# Side-chain swaps in a nanobody against a cupin domain

The target is a cupin type-2 domain-containing protein from the Bacteroidota/Chlorobiota group.

Target sequence: MKTIIKAQALDEKYFEEDCFITEILNSRESPELSVSKARVEPGVTTILHRLKDTDEKYYILTGIGEMEIDRKRVGEVRSGDFVIIPKNATQRIKNIGTDDLVFLCICFPRFTIENYIEVKE

Starting nanobody, numbered sequentially along the chain: QVQLVESGGGLVQAGDSLRLSCAASGRTDSIYSTAWFRQAPGKEREFVAAIHRNGRIIYYADSVRGRFTISKDNAKNTVNLRMNSLKSEDTAIYYCAAVTRVGFGPYESEDRYDYWGQGTQVTVSS

All structures and binding effects here are predicted by computation, not measured.

## The CDR3 loop

Problem: What does Pro106Asp do in the binder's CDR3?

Solution: Predicted affinity rises sharply. Proline has no lasting contact with the target, whereas aspartate forms a salt bridge with target Lys13. Placing a negative charge near this lysine plausibly explains the gain. The variant becomes the parent sequence, on which the next swap is made.

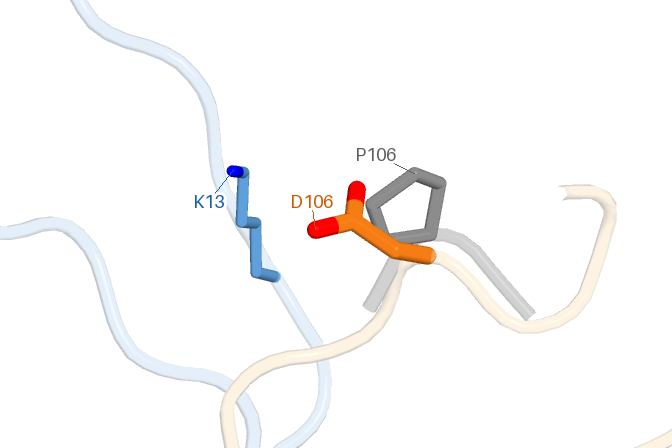
Pro106Asp beside target Lys13, with the old side chain gray, the new one orange and target residues blue. These views use one predicted model apiece and draw its polar contacts as dashes; the text follows the consensus of the predictions, so the two can differ.

Problem: How does the neighboring swap Gly105Asp fare?

Solution: It comes out behind in the prediction. Aspartate keeps glycine's backbone hydrogen bond with target Tyr14, adds another to that residue's backbone and rests against it. However, binder Phe104, Asp106 and Tyr107 lose their contacts with target Phe111, Lys13 and Tyr14, respectively. In this parent sequence, the losses seem to outweigh the local gain, and the swap is dropped.

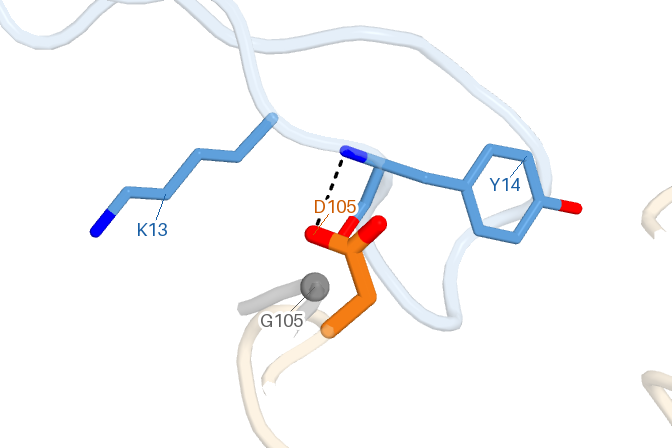
Gly105Asp with target Lys13 and Tyr14.

Problem: What follows from Gly103Ser in the same loop?

Solution: Predicted affinity falls steeply. Glycine only grazes target Tyr14, Phe15, Glu16 and Ile113, yet serine leaves the complex without a reliable model. The position may have no room for a side chain, or may need backbone angles that suit glycine. Gly103 stays.

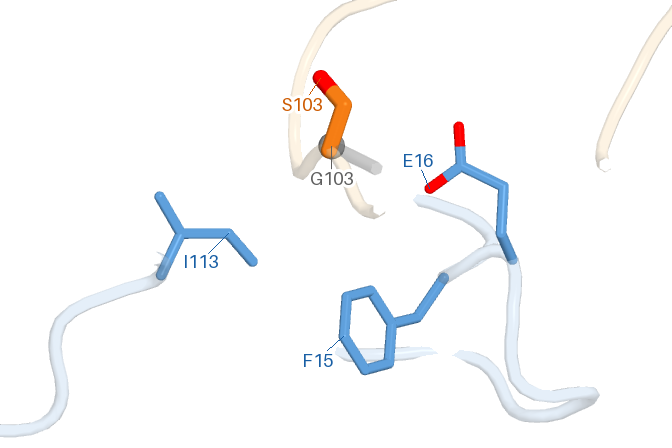
Gly103Ser with target Phe15, Glu16 and Ile113.

## The loops around target Tyr14 and Glu16

Problem: What is the effect of Tyr32Glu + Ile57Val, in CDR1 and CDR2?

Solution: Predicted affinity is much lower, and the binder's placement becomes uncertain. In the parent sequence, Tyr32 lies against target Glu16 and Ile57 against target Tyr14. Glutamate could repel Glu16, while the shorter valine could leave a gap. Either may be responsible, and neither is kept.

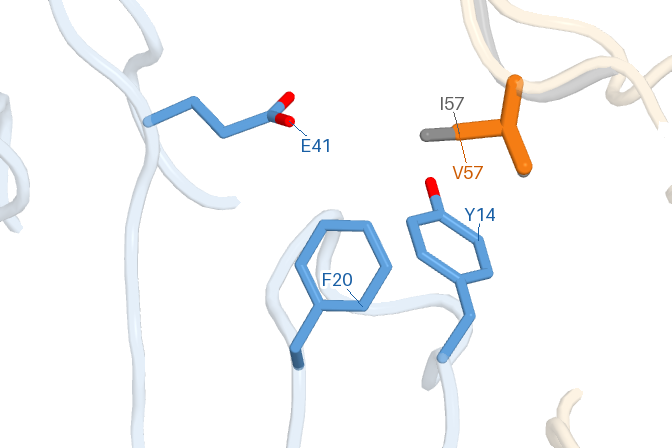
Ile57Val, laid onto the parent sequence's pose, with target Tyr14, Phe20 and Glu41.

Problem: How does Asn54Pro in CDR2 compare?

Solution: It comes out ahead in the prediction and joins the parent sequence. Asparagine hydrogen-bonds to target Tyr14 and Asp18, whereas proline nestles against both. Binder Arg53 gains a hydrogen bond to the backbone of target Glu16, although the salt bridges from binder Asp106 to Lys13 and binder Arg112 to Glu16 disappear. Proline's ring may fit this surface well and steady the loop.

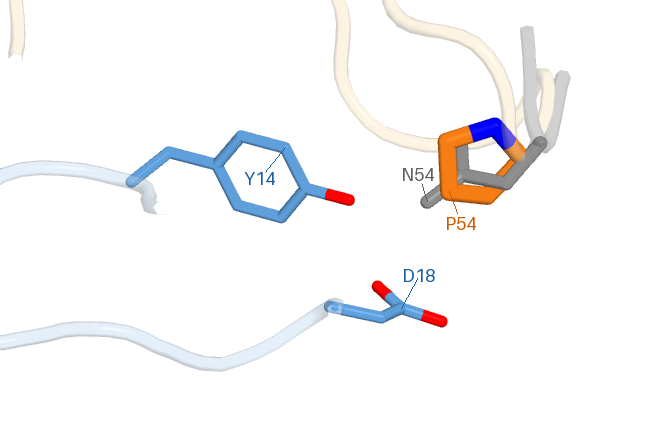
Asn54Pro with target Tyr14 and Asp18.

Problem: What happens with Ile57Pro + Phe104His, spanning CDR2 and CDR3?

Solution: Predicted affinity falls a long way, with no dependable bound arrangement. Binder Ile57 had covered target Tyr14 and Phe20, while binder Phe104 had rested among target Lys13, Phe15, Ile21, Glu23, Phe111 and Ile113. Proline could distort the backbone, and histidine is rather polar for that largely hydrophobic patch. The effects cannot be separated, and both swaps are discarded.

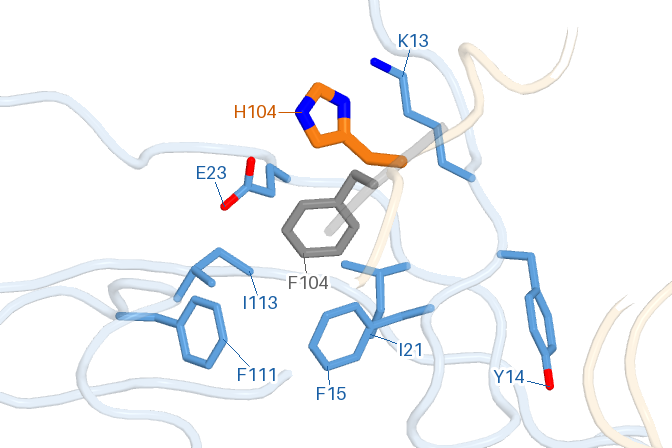
Phe104His, laid onto the parent sequence's pose, with target Lys13, Tyr14, Phe15, Ile21, Glu23, Phe111 and Ile113.

Problem: Where does Arg53Tyr + Arg56Trp in CDR2 leave the design?

Solution: It comes out far behind in the prediction and cannot be placed reliably. In the parent sequence, Arg53 pairs with target Glu118 and hydrogen-bonds to the Glu16 backbone, while Arg56 pairs with target Asp18 and Glu41. Neutral rings cannot form these salt bridges, a likely cost on so acidic a surface. Both arginines remain.

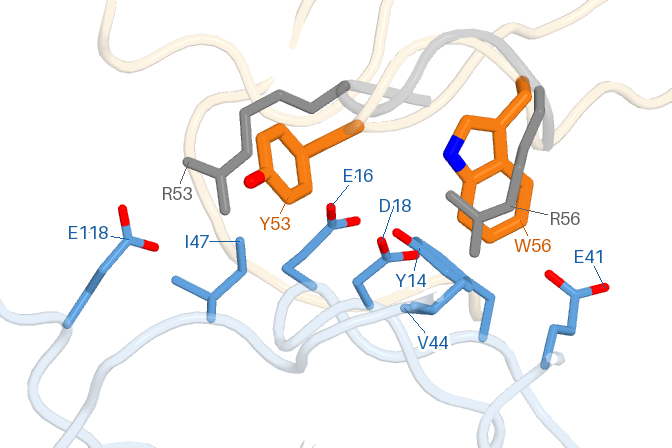
Arg53Tyr + Arg56Trp, laid onto the parent sequence's pose, with target Tyr14, Glu16, Asp18, Glu41, Val44, Ile47 and Glu118.

Problem: What does Gly105Asp + Asp111Ser do in CDR3?

Solution: Predicted affinity is higher, and both swaps enter the parent sequence. Gly105 had by now only brushed target Lys13 and Tyr14. Aspartate lies against Tyr14 and makes a backbone-to-backbone hydrogen bond with it, while binder Val102 loses contact with target Glu16. Binder position 111 has no stable target contact before or after.

Unlike in the second round, Pro54 is present and the Asp106 salt bridge is already gone. Ser111 may also offset the added negative charge. Neither swap can take the credit alone.

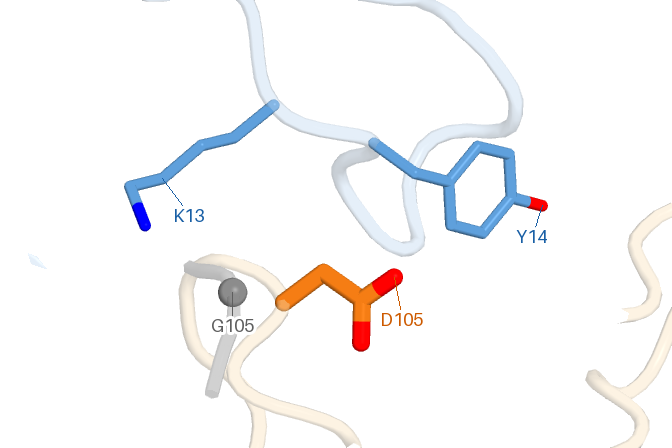
Gly105Asp with target Lys13 and Tyr14.

Problem: How does Tyr32Leu + Ile57Leu, in CDR1 and CDR2, turn out?

Solution: Predicted affinity is far lower, and no convincing complex emerges. Leucine lacks the ring that binder Tyr32 sets against target Glu16. It also branches differently from Ile57, which fits against target Tyr14 and Phe20. Shape may matter at either site, and the pair is dropped.

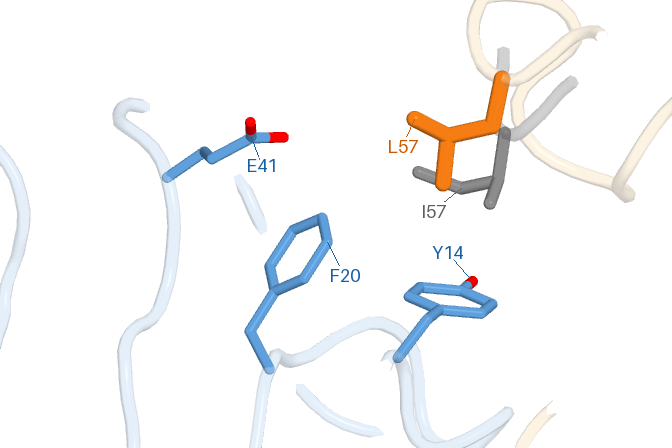
Ile57Leu with target Tyr14, Phe20 and Glu41.

## CDR2 and the surface around target Asp18

Problem: What comes of Arg56Lys?

Solution: Predicted affinity falls sharply, and the binding position is left in doubt. Lysine keeps the positive charge but lacks the broad, flat guanidinium group with which binder Arg56 engages both target Asp18 and Glu41. Charge alone appears insufficient, so arginine stays.

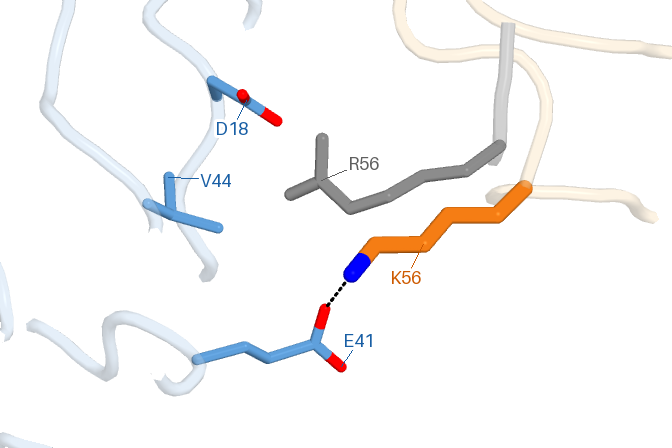
Arg56Lys with target Asp18, Glu41 and Val44.

Problem: What does Pro54Asn do in the current parent sequence?

Solution: It comes out well behind in the prediction, by a large margin. Asparagine hydrogen-bonds to target Tyr14 but gives up proline's snug contact with Tyr14 and Asp18. Binder Val102 regains target Glu16, yet binder Arg56 loses its salt bridge to Asp18 and binder Phe104 loses target Phe111. This agrees with the idea that proline helps position its neighbors, and Pro54 is retained.

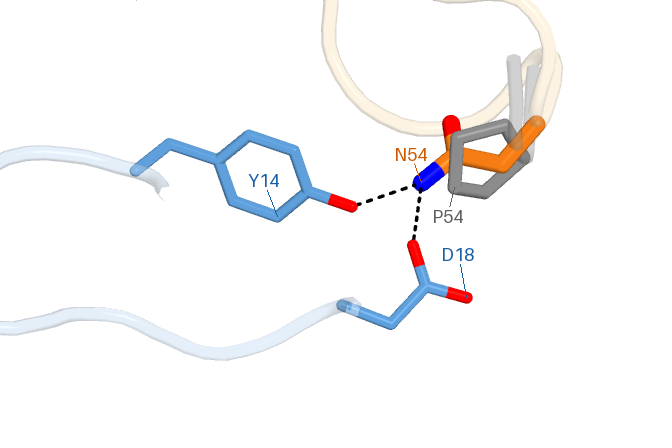
Pro54Asn with target Tyr14 and Asp18.

## Across the three binding loops

Problem: What is the result of Gly103Leu + Asp105Ser in CDR3?

Solution: Predicted affinity is much lower, with no trustworthy model of the complex. Leucine adds bulk where glycine skims target Phe15, Glu16 and Ile113. Serine could in principle keep Asp105's backbone bond to target Tyr14, but offers less side chain to lean on it. The earlier Gly103Ser round makes position 103 a suspect, without clearing Ser105. Neither is kept.

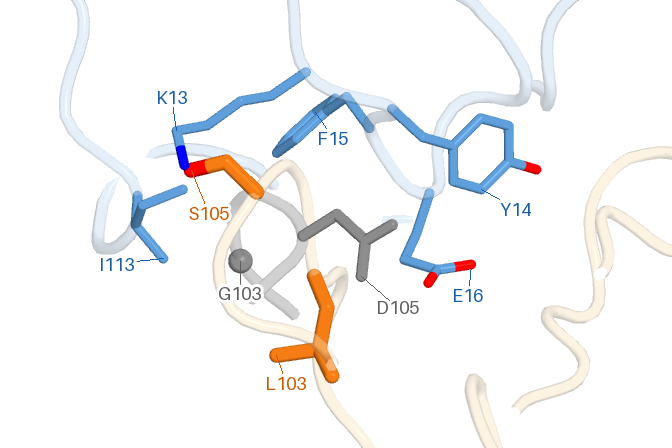
Gly103Leu + Asp105Ser, laid onto the parent sequence's pose, with target Lys13, Tyr14, Phe15, Glu16 and Ile113.

Problem: How does Arg56Tyr fare in CDR2?

Solution: The variant comes out far behind in the prediction and has no clear placement. Tyrosine can donate a hydrogen bond but cannot replace the salt bridges to target Asp18 and Glu41. Together with the lysine result, this suggests that both arginine's charge and its shape matter. The parent sequence stands.

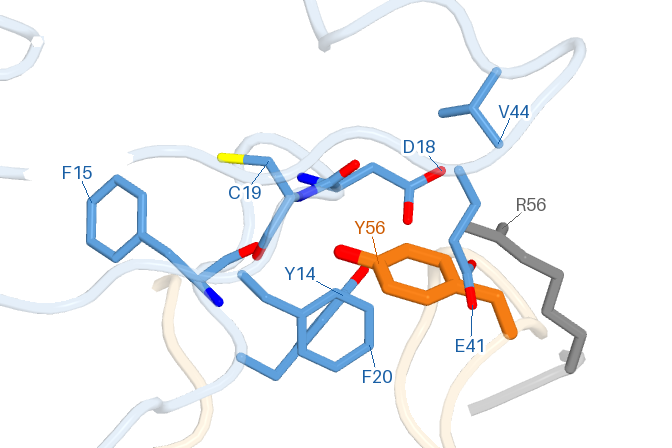
Arg56Tyr, laid onto the parent sequence's pose, with target Tyr14, Phe15, Asp18, Cys19, Phe20, Glu41 and Val44.

Problem: What does Tyr32Asn do in CDR1?

Solution: Predicted affinity falls heavily, and the modelled complex becomes unreliable. Asparagine probably cannot match the broad face that tyrosine presents to target Glu16. Glutamate and leucine also lack that ring, but this round isolates the position. Tyr32 is kept.

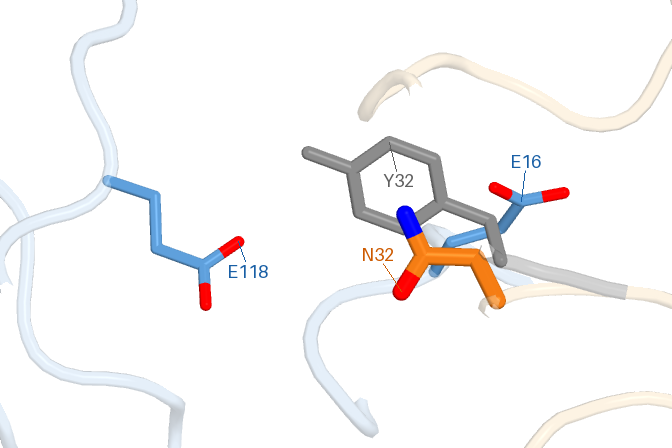
Tyr32Asn with target Glu16 and Glu118.

Problem: What happens with Gly103Asp in CDR3?

Solution: Predicted affinity is far lower, and the binder finds no credible placement. Aspartate adds a side chain where glycine sits close to target Phe15, Glu16 and Ile113. Repulsion from Glu16 is possible, but crowding or backbone strain would account for the serine and leucine variants too. Glycine remains.

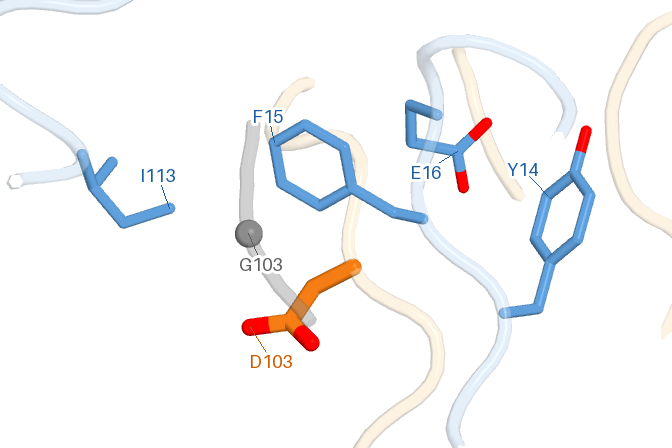
Gly103Asp, laid onto the parent sequence's pose, with target Tyr14, Phe15, Glu16 and Ile113.

Problem: What is the effect of Phe104Leu, next door?

Solution: It comes out a long way behind in the prediction, with the bound arrangement unresolved. Leucine is hydrophobic, but probably cannot span the patch from target Phe15 and Ile21 to Phe111 and Ile113 as phenylalanine does. The site seems to need a large nonpolar ring, consistent with the histidine variant. Phe104 stays.

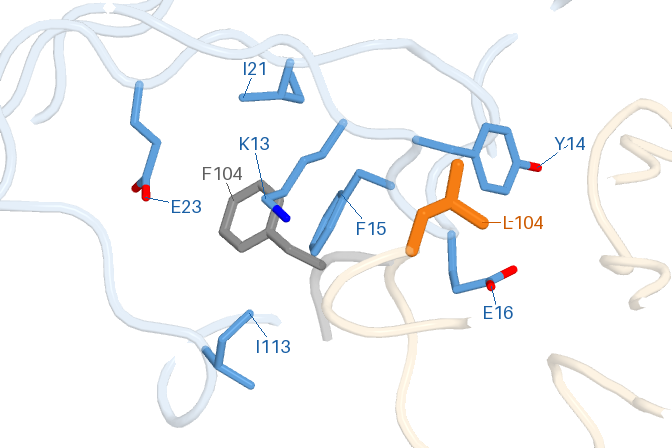
Phe104Leu, laid onto the parent sequence's pose, with target Lys13, Tyr14, Phe15, Glu16, Ile21, Glu23 and Ile113.

## What this target wants from a binder

The best design overall carries Asn54Pro + Gly105Asp + Pro106Asp + Asp111Ser. Its predicted affinity is far higher than that of the starting nanobody, and its interface is modelled with confidence.

Final sequence: QVQLVESGGGLVQAGDSLRLSCAASGRTDSIYSTAWFRQAPGKEREFVAAIHRPGRIIYYADSVRGRFTISKDNAKNTVNLRMNSLKSEDTAIYYCAAVTRVGFDDYESESRYDYWGQGTQVTVSS

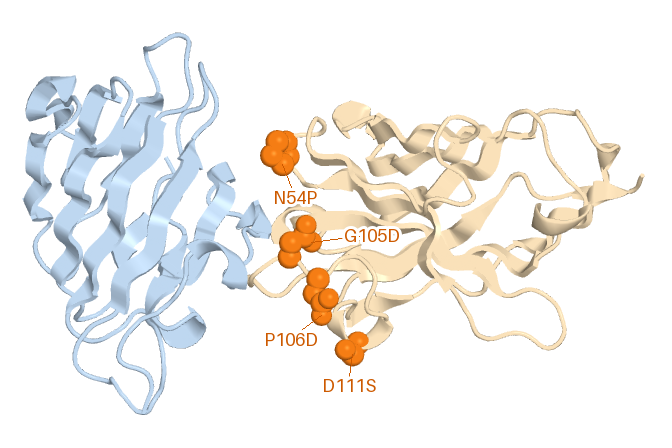
The whole final complex, with the target pale blue, the binder pale orange and side chains that differ from the start as orange spheres.

The predictions favor close contact around target Tyr14, supplied by binder His52, Pro54, Ile57 and Asp105. Proline is preferred over asparagine at 54, while Asp105 is favored only in the design that also has Pro54 and Ser111. Asp106 brings a large predicted gain, though its salt bridge does not persist.

On the target's acidic surface, the predictions favor binder Arg56 for Asp18 and Glu41, and the ring of Tyr32 against Glu16. Binder Arg53, changed only in a pair, meets Glu118. Untested positions add support: His52 hydrogen-bonds to target Glu16, Asp29 pairs with target Lys120, and Val102 rests on target Phe15 and Tyr116.

The target's hydrophobic patch favors phenylalanine at binder position 104, with glycine just before it. The predictions argue against adding a side chain at 103, removing the ring at 32, or making even conservative swaps at 56 and 104. Ile57 also looks worth keeping, though it is only ever changed alongside another residue.